Antibody variants against a Flavobacterium TonB C-terminal domain-containing protein

Our target is a TonB C-terminal domain-containing protein from Flavobacterium: MKKILFSAITLFIVSFASAQATATYIDDAPYNFEEVEIRPEFPGGNNELMSYIGKNFKIPDYEGNGGTLKIAFIIEIDGSITNVKVVKDLGEGTGAEAKRVISSSPKWSSGENRGKKVRVLYELPIKIASQG

Our starting antibody Fv, with heavy (H:) and light (L:) chains each numbered sequentially, is: VH: QVQLVQSGAEVKKPGASVKVSCKASGYTFTGYNMHWVRQAPGQGLEWMGRIRPDKGTTKYAPRLQDRVTMTRDTSTSTVYMELSSLRSEDTAVYYCARFNSKTSSLDYWGQGTTVTVSS VL: DVVMTQSPLSLPVTLGQPASISCKSSQSLNDPYGKNLLNWFQQRPGQSPRRLIYEGSNRASGVPDRFSGSGSGTDFTLKISRVEAEDVGVYYCMQLYESPYTFGQGTRLEIK

In silico complex, binder last:
């Protein structure tokens, strides 16, 4: 497991007449994908995710060794993708292309624990065959 | 008919270099990558590397990359494999083999070139 | 590196009987389109290797139909339905998914 440390401290102070409340947003570190009760999904499920990657991932005349590229990102509670990071690059621009493709993803369904939407950290493997 | 015809057997001393040729015929030479595979006596097959004849670019097995050089001559449809700083463990039969991208496979093999490294 | 492990390494077979050779890879050989980037080769005594099976299960042109390949992902099998004298030799699996490309150790098929 790659260690991705996210700390989001949001101090939000809201004041209203007689019903005023102070809201403080403290650390909402993402849950690991394998450990949430309801996992985020790409629209249409994993097959559509693979199709999206296949259609959009472009490396003309790839001469690399092939292998499994690993890219990590956070699925936010609104389904948007943030904090896209290439964990294992295969070179020849494959990491940058993976980052471009994942960063352009449509919104996913959000993850849930105990009926609440949660931020989820996912490490997606992308298999790239060598050009023999 | 696709044919891959390799140069003849070689006997070398340790520390020398050897250059094996593989002449292709019966197909468009620049349309198919060429691989080199070797086999020590009584042993299995070891991938050494490959060359793209259209661009001349190469990929080598990491164990050999400091000693192997692959080149090609498009005017004669020939690929070359040169192995330097020869050792006794480089004694082997050396094969060229054509990569077919439609099948993702090595579909035709040369006849092999025996290289013997002895003191 | 992807490690390819064949079993058995030695396979004595009676003429006319079936033979089965296993090849396992240390990681999945499926490409994104579902193709298995695994080849099988036959090397008869004193000869160059010859392609038998490509993409896990496709028999190459000119290969007798008694040879078949099956499996996916990490587990692959080459079968010969009825072994003939000309099938004597060494059989290799090879992955063509990730460079450096690698072969299994070979399986020596002999007639007993």

All structures and binding effects here are computed rather than measured.

We begin by evaluating L:Ser99Phe, in CDR-L3. This candidate is predicted to bind far more strongly than the starting design. Serine touches the target's Asn65 and shares a backbone hydrogen bond with it (target residues carry no prefix). Phenylalanine keeps both contacts and also reaches Ser130 and Gly132, so its ring plausibly helps by bridging two target loops. This candidate becomes the parent, the best design so far, on which we build.

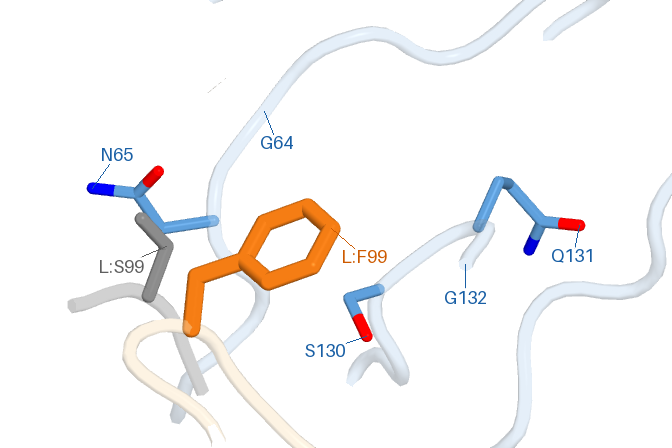
L:Ser99Phe, with the old side chain gray, the new one orange, and target residues including Asn65, Ser130 and Gly132 blue. The close-ups each come from a single predicted structure, whose polar contacts are dashed; only those that persist from model to model count as bonds in the text.

Should H:Arg52Leu and L:Ser28Tyr be adopted, the target is expected to be held more weakly. In CDR-H2, arginine forms salt bridges with Asp61 and Glu63, whereas uncharged leucine only grazes Glu63, and the neighboring polar contacts rearrange or break. In CDR-L1, tyrosine brushes Lys127 just as serine does. The disturbance around the acidic pair may be responsible, but we cannot separate the two mutations. We keep the parent.

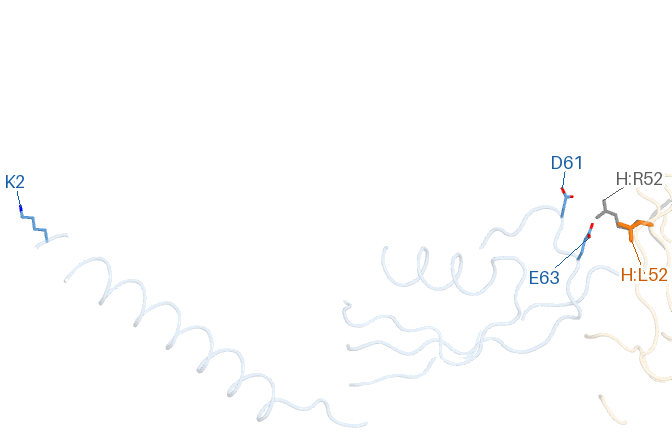
H:Arg52Leu beside target Asp61 and Glu63.

If the binder is given L:Ser28Tyr and L:Tyr101Trp, it is predicted to bind about the same. The new tyrosine rests against Lys127. In CDR-L3, tryptophan preserves the hydrogen bond to Ser130 and the packing against Gly132, but gives up packing on Ser130 and a hydrogen bond to Gly132. Gains and losses may cancel, and neither mutation is kept.

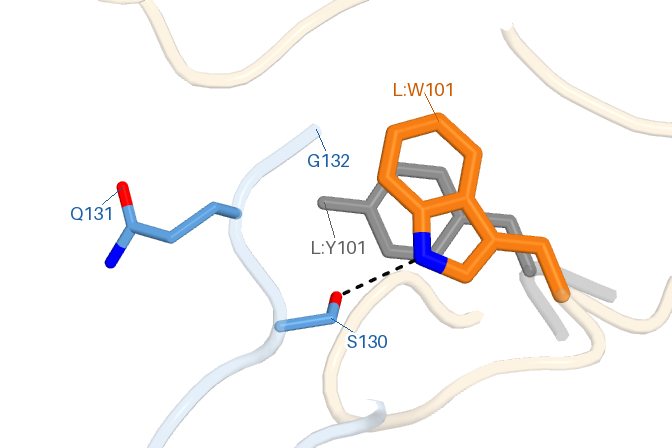
L:Tyr101Trp with target Ser130, Gln131 and Gly132.

Next we evaluate H:Arg50Ser with L:Tyr97Phe. This candidate is modelled to bind more weakly than the parent. In CDR-L3, phenylalanine reproduces tyrosine's contacts from Lys127 to Ser130. In CDR-H2, however, the short serine loses arginine's salt bridge to Glu63 and its hydrogen bond to the Gln131 backbone. That makes the missing arginine the likelier cause, though it is not tested alone. The parent stays.

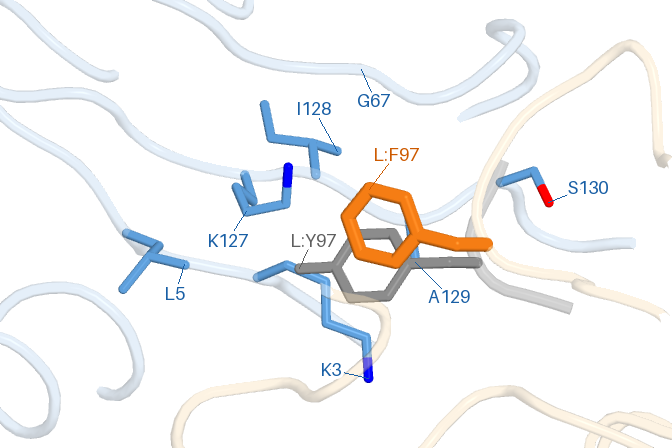
L:Tyr97Phe near target Gly67 and the stretch from Lys127 to Ser130.

Should H:Ser104His and L:Tyr97Leu be adopted, the prediction is that the target will be held more tightly. In CDR-H3, serine has no steady partner, while histidine lightly touches Ala129 and Ser130. Leucine gives up tyrosine's contact with Ile128 but retains Lys127, Ala129 and the backbone hydrogen bonds to Ser130. Meanwhile, L:Gln27 gains a hydrogen bond to Lys127 and L:Leu37 meets Ala129. Perhaps the smaller side chain lets the light chain settle against this segment, but the credit belongs to the pair. Both go into the new parent.

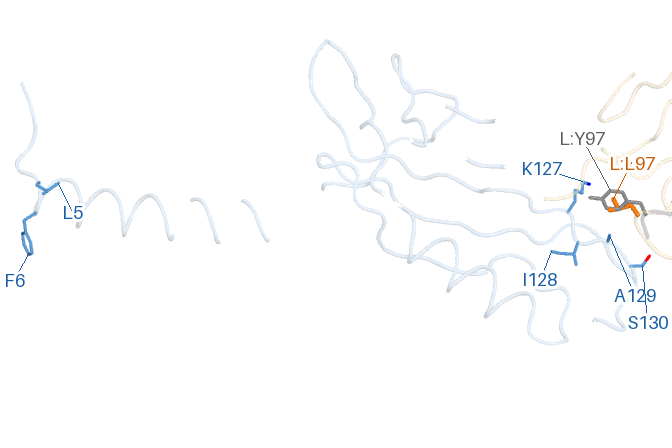
L:Tyr97Leu alongside target Lys127, Ile128, Ala129 and Ser130.

If the binder is given L:Glu98Val, in CDR-L3, it is expected to bind far worse. Glutamate lies against Gly66 and Gly67, while valine reaches only Gly66. The binder shifts on the target, losing contacts that include L:Leu37 with Ala129 and L:Leu97 with Lys127. Glutamate has no salt bridge here, so its length and shape may be what suits this glycine stretch. We retain it.

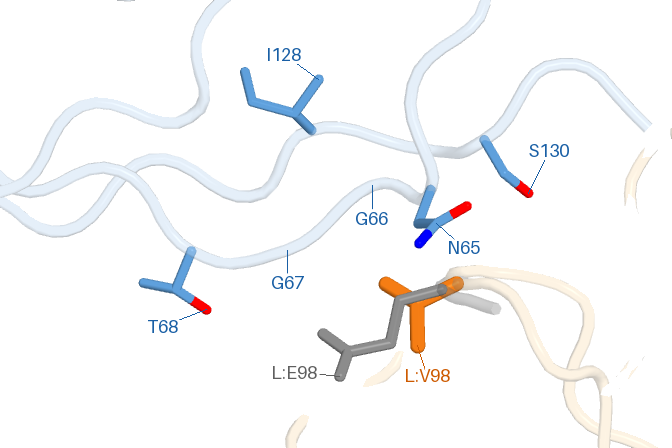
L:Glu98Val with target Gly66, Gly67 and their neighbors.

We now evaluate L:Phe99Ala, and its computed binding is weaker than the parent's. Alanine keeps the backbone hydrogen bond and packing with Asn65, but a methyl group cannot span the distance to Ser130 and Gly132. This supports the idea that the ring works as a bridge, and phenylalanine stays.

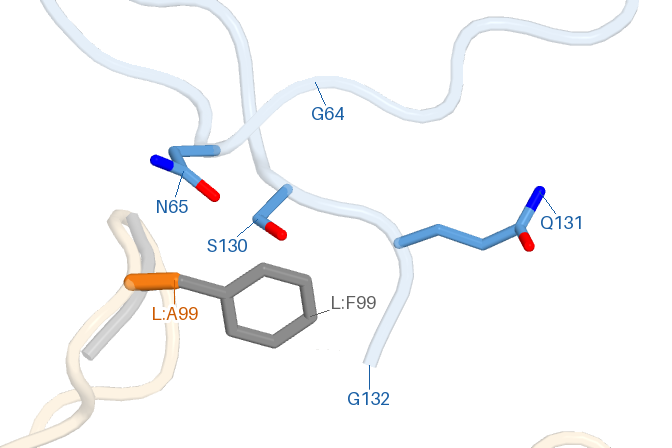
L:Phe99Ala with target Asn65, Ser130 and Gly132.

Should H:Arg52Gln be adopted, the target is predicted to be held about equally tightly. Glutamine only skims Glu63 and Gln131. Both of arginine's salt bridges disappear, as does the one from H:Lys55 to Asp61. Charged groups pay a price for leaving water, which may explain why these bridges add little overall. Their loss alone is therefore unlikely to explain the earlier candidate with leucine here. The parent is unchanged.

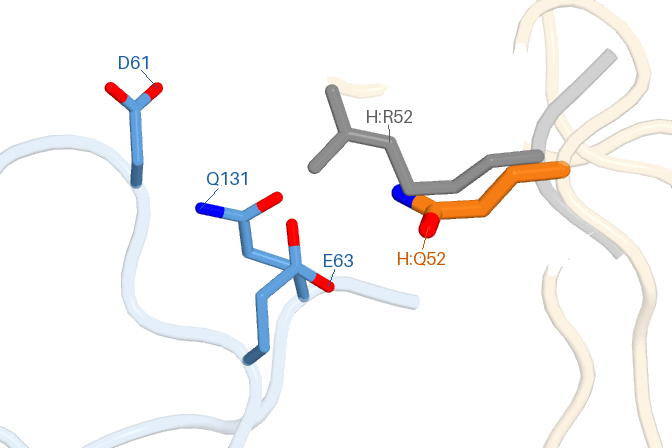
H:Arg52Gln near target Asp61, Glu63 and Gln131.

If the binder is given H:Phe99Arg and L:Leu37Pro, it is predicted to bind far worse. In CDR-H3, arginine still touches Gly132, but puts a charge where an aromatic ring sat. In CDR-L1, proline loses leucine's contact with Ala129, and it also restricts the backbone and removes an amide hydrogen. Either mutation could do the damage, and we take neither.

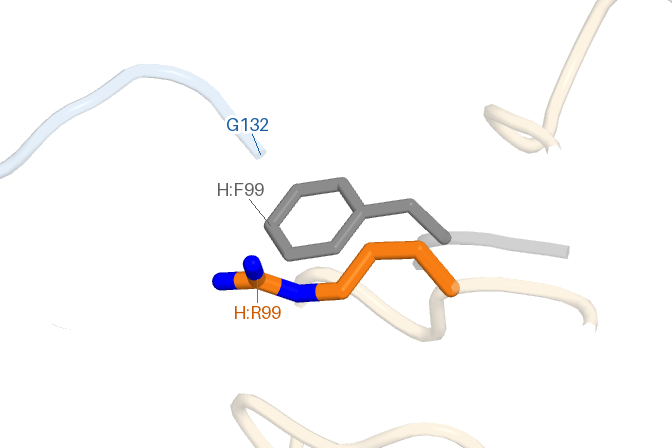
H:Phe99Arg next to target Gly132.

We evaluate L:Leu96Asn, in CDR-L3. This candidate is modelled to bind about as strongly as the parent. Both side chains make only glancing contact with Ser130, so the added polarity seems to have little to act on, although L:Tyr101 loses its packing against Gly132. We leave leucine in place.

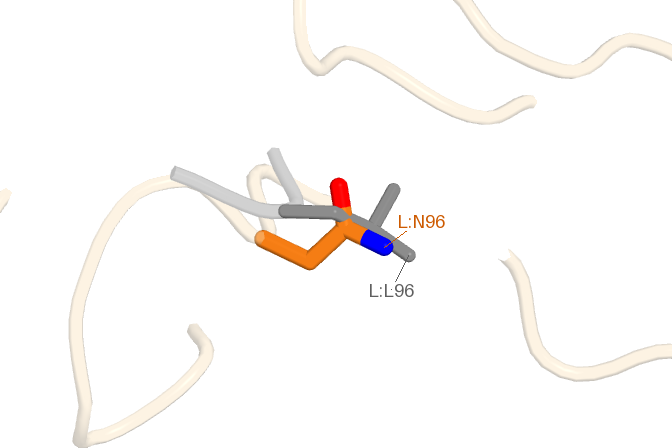
L:Leu96Asn, with no target residue near enough to be drawn.

Should L:Asn30Leu and L:Tyr101Phe be adopted, the expected hold on the target is about the same. Position L:30, in CDR-L1, hardly reaches Lys127 with either residue. Phenylalanine lacks tyrosine's hydroxyl and loses the hydrogen bond to Ser130, yet lies against both Ser130 and Gly132. Together with the tryptophan candidate, this suggests that several aromatic rings can serve at L:101. We stay with the parent.

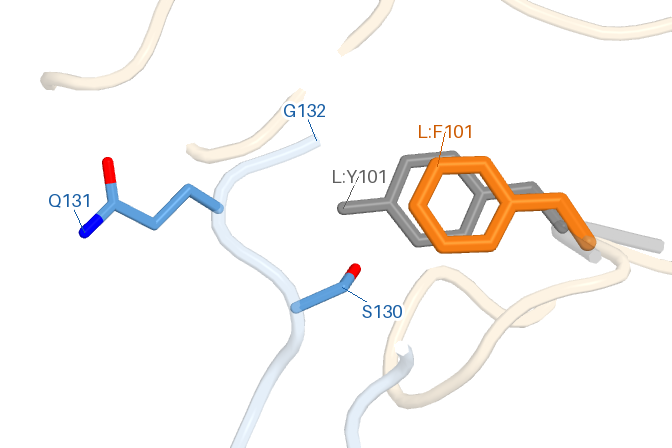
L:Tyr101Phe beside target Ser130, Gln131 and Gly132.

If the binder is given L:Glu98Leu and L:Phe99Thr, its predicted binding is far worse. Leucine, like valine, touches Gly66 but misses Gly67. Threonine adds a hydrogen bond to Asn65 but gives up the ring's reach to Ser130 and Gly132. Given the single mutations at these positions, both losses probably contribute, and the pair is dropped.

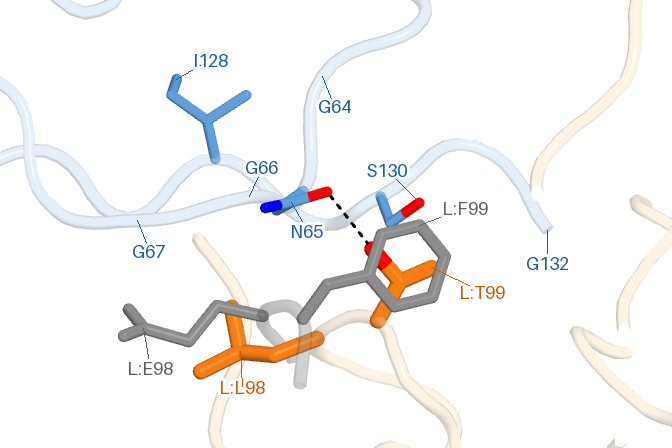
L:Glu98Leu and L:Phe99Thr with target Gly64 to Gly67, Ile128, Ser130 and Gly132.

Here we evaluate L:Glu98Thr, which is computed to bind far more weakly than the parent. Again Gly66 stays in contact while Gly67 is lost. The binder shifts, and L:Gln27, L:Leu37 and L:Leu97 lose contacts at Lys127 or Ala129. Threonine is shaped like valine but polar, so a hydroxyl is apparently no substitute for glutamate's reach or charge. Glutamate remains.

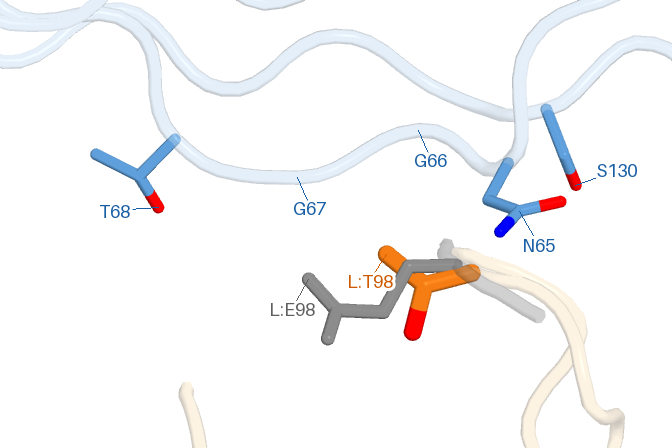
L:Glu98Thr near target Asn65 to Thr68 and Ser130.

Should L:Pro32Val be adopted, in CDR-L1, the target is predicted to be held far more tightly. Proline touches Ile53 and Lys127, with a backbone hydrogen bond to Gly54 in a target helix. Valine instead nestles against the hydrophobic Phe57 and Ile126, and its backbone pairs with that of Lys127 in a strand. L:Tyr33 also gains contact with Phe57, and L:Ser28 with Lys127. Replacing proline frees the backbone and supplies an amide hydrogen, which may allow this closer fit. This candidate becomes the parent.

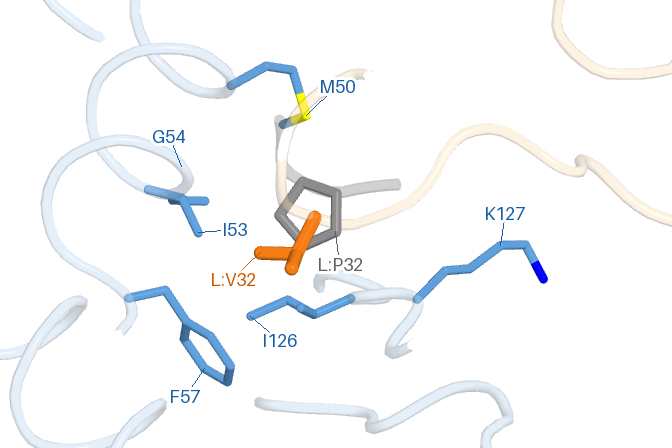
L:Pro32Val among target Ile53, Gly54, Phe57, Ile126 and Lys127.

If the binder is given L:Asn30Val, it is expected to bind much as the parent does. Valine, like asparagine, merely brushes Lys127, and no other contact changes. The position appears peripheral, and we do not carry the mutation forward.

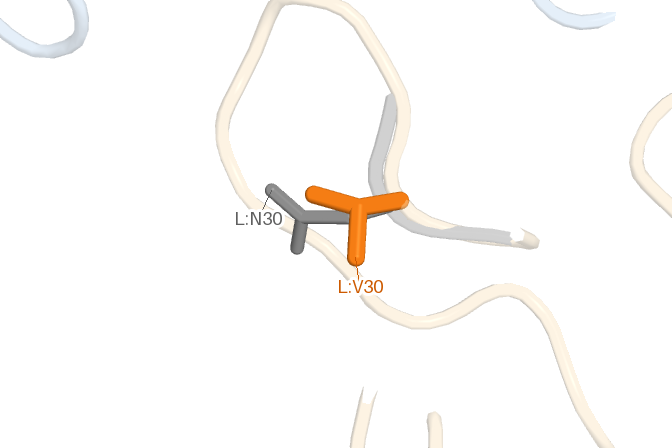
L:Asn30Val, with no target residue close enough to appear.

We then evaluate H:His35Asn, in CDR-H1. This candidate is predicted to bind about as strongly as the parent. Histidine's packing against Gly132 gives way to a hydrogen bond with that residue's backbone, while H:Asn33 loses its own bond there. This looks like an even trade, and new hydrogen bonds from H:His104 and L:Tyr101 to the Ser130 backbone bring no evident benefit. Histidine stays.

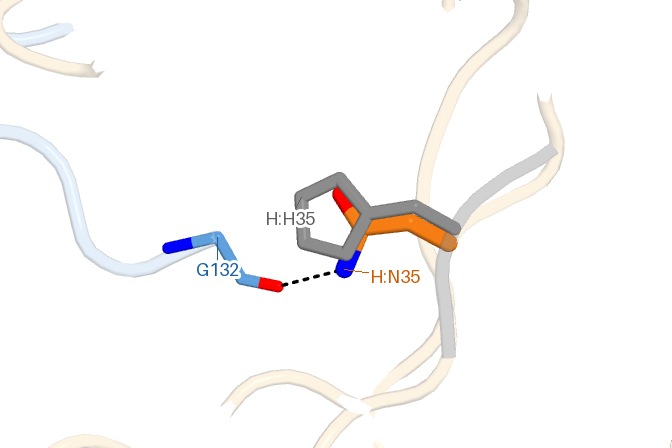
H:His35Asn beside target Gly132.

Should L:Leu37Tyr be adopted, the modelled hold on the target is weaker. Both residues rest against Ala129, but with tyrosine present, L:Leu97 loses contact with Lys127. The larger ring may crowd its surroundings, although the contacts explain this only partly. We keep leucine.

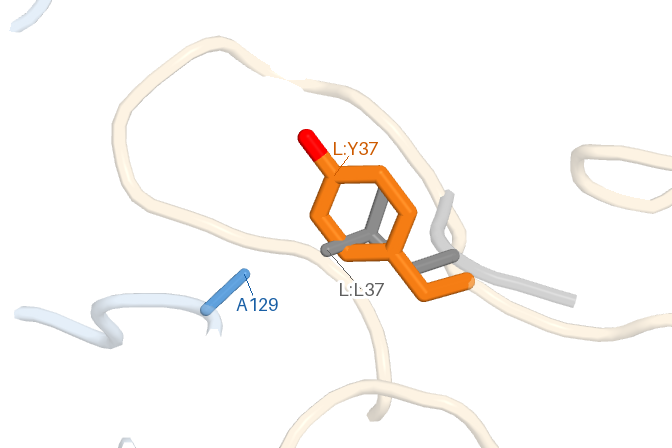
L:Leu37Tyr next to target Ala129.

The best design of the series carries L:Ser99Phe, H:Ser104His, L:Tyr97Leu and L:Pro32Val. It has a confidently modelled interface and is predicted to bind far more strongly than the start. Its sequence is: VH: QVQLVQSGAEVKKPGASVKVSCKASGYTFTGYNMHWVRQAPGQGLEWMGRIRPDKGTTKYAPRLQDRVTMTRDTSTSTVYMELSSLRSEDTAVYYCARFNSKTHSLDYWGQGTTVTVSS VL: DVVMTQSPLSLPVTLGQPASISCKSSQSLNDVYGKNLLNWFQQRPGQSPRRLIYEGSNRASGVPDRFSGSGSGTDFTLKISRVEAEDVGVYYCMQLLEFPYTFGQGTRLEIK

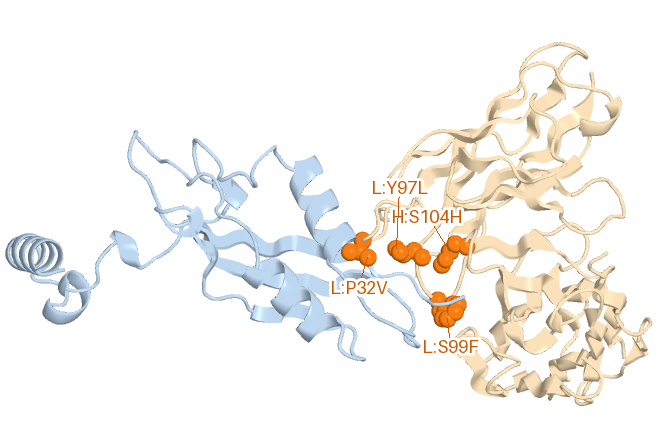
The whole complex, with the target pale blue, the binder pale orange, and side chains that differ from the start as orange spheres.

So what does this target want from a binder? The predictions favor a light chain that fits closely along Ile126 to Gly132 while also engaging Phe57 and Asn65 to Gly67. That means a large hydrophobic ring at L:99 to span two loops, glutamate at L:98 against the glycine pair, and a small hydrophobic residue with a free backbone amide, such as valine, at L:32. They also favor leucine at L:37, leucine at L:97 together with histidine at H:104 and, less certainly, retaining H:Arg50 and H:Phe99 at the end of the target chain.

There appears to be latitude at L:30, L:96 and H:35, among aromatic residues at L:101, and for glutamine at H:52. What the predictions advise against is a small side chain at L:99, a branched, uncharged one at L:98, proline at L:32, and tyrosine or possibly proline at L:37.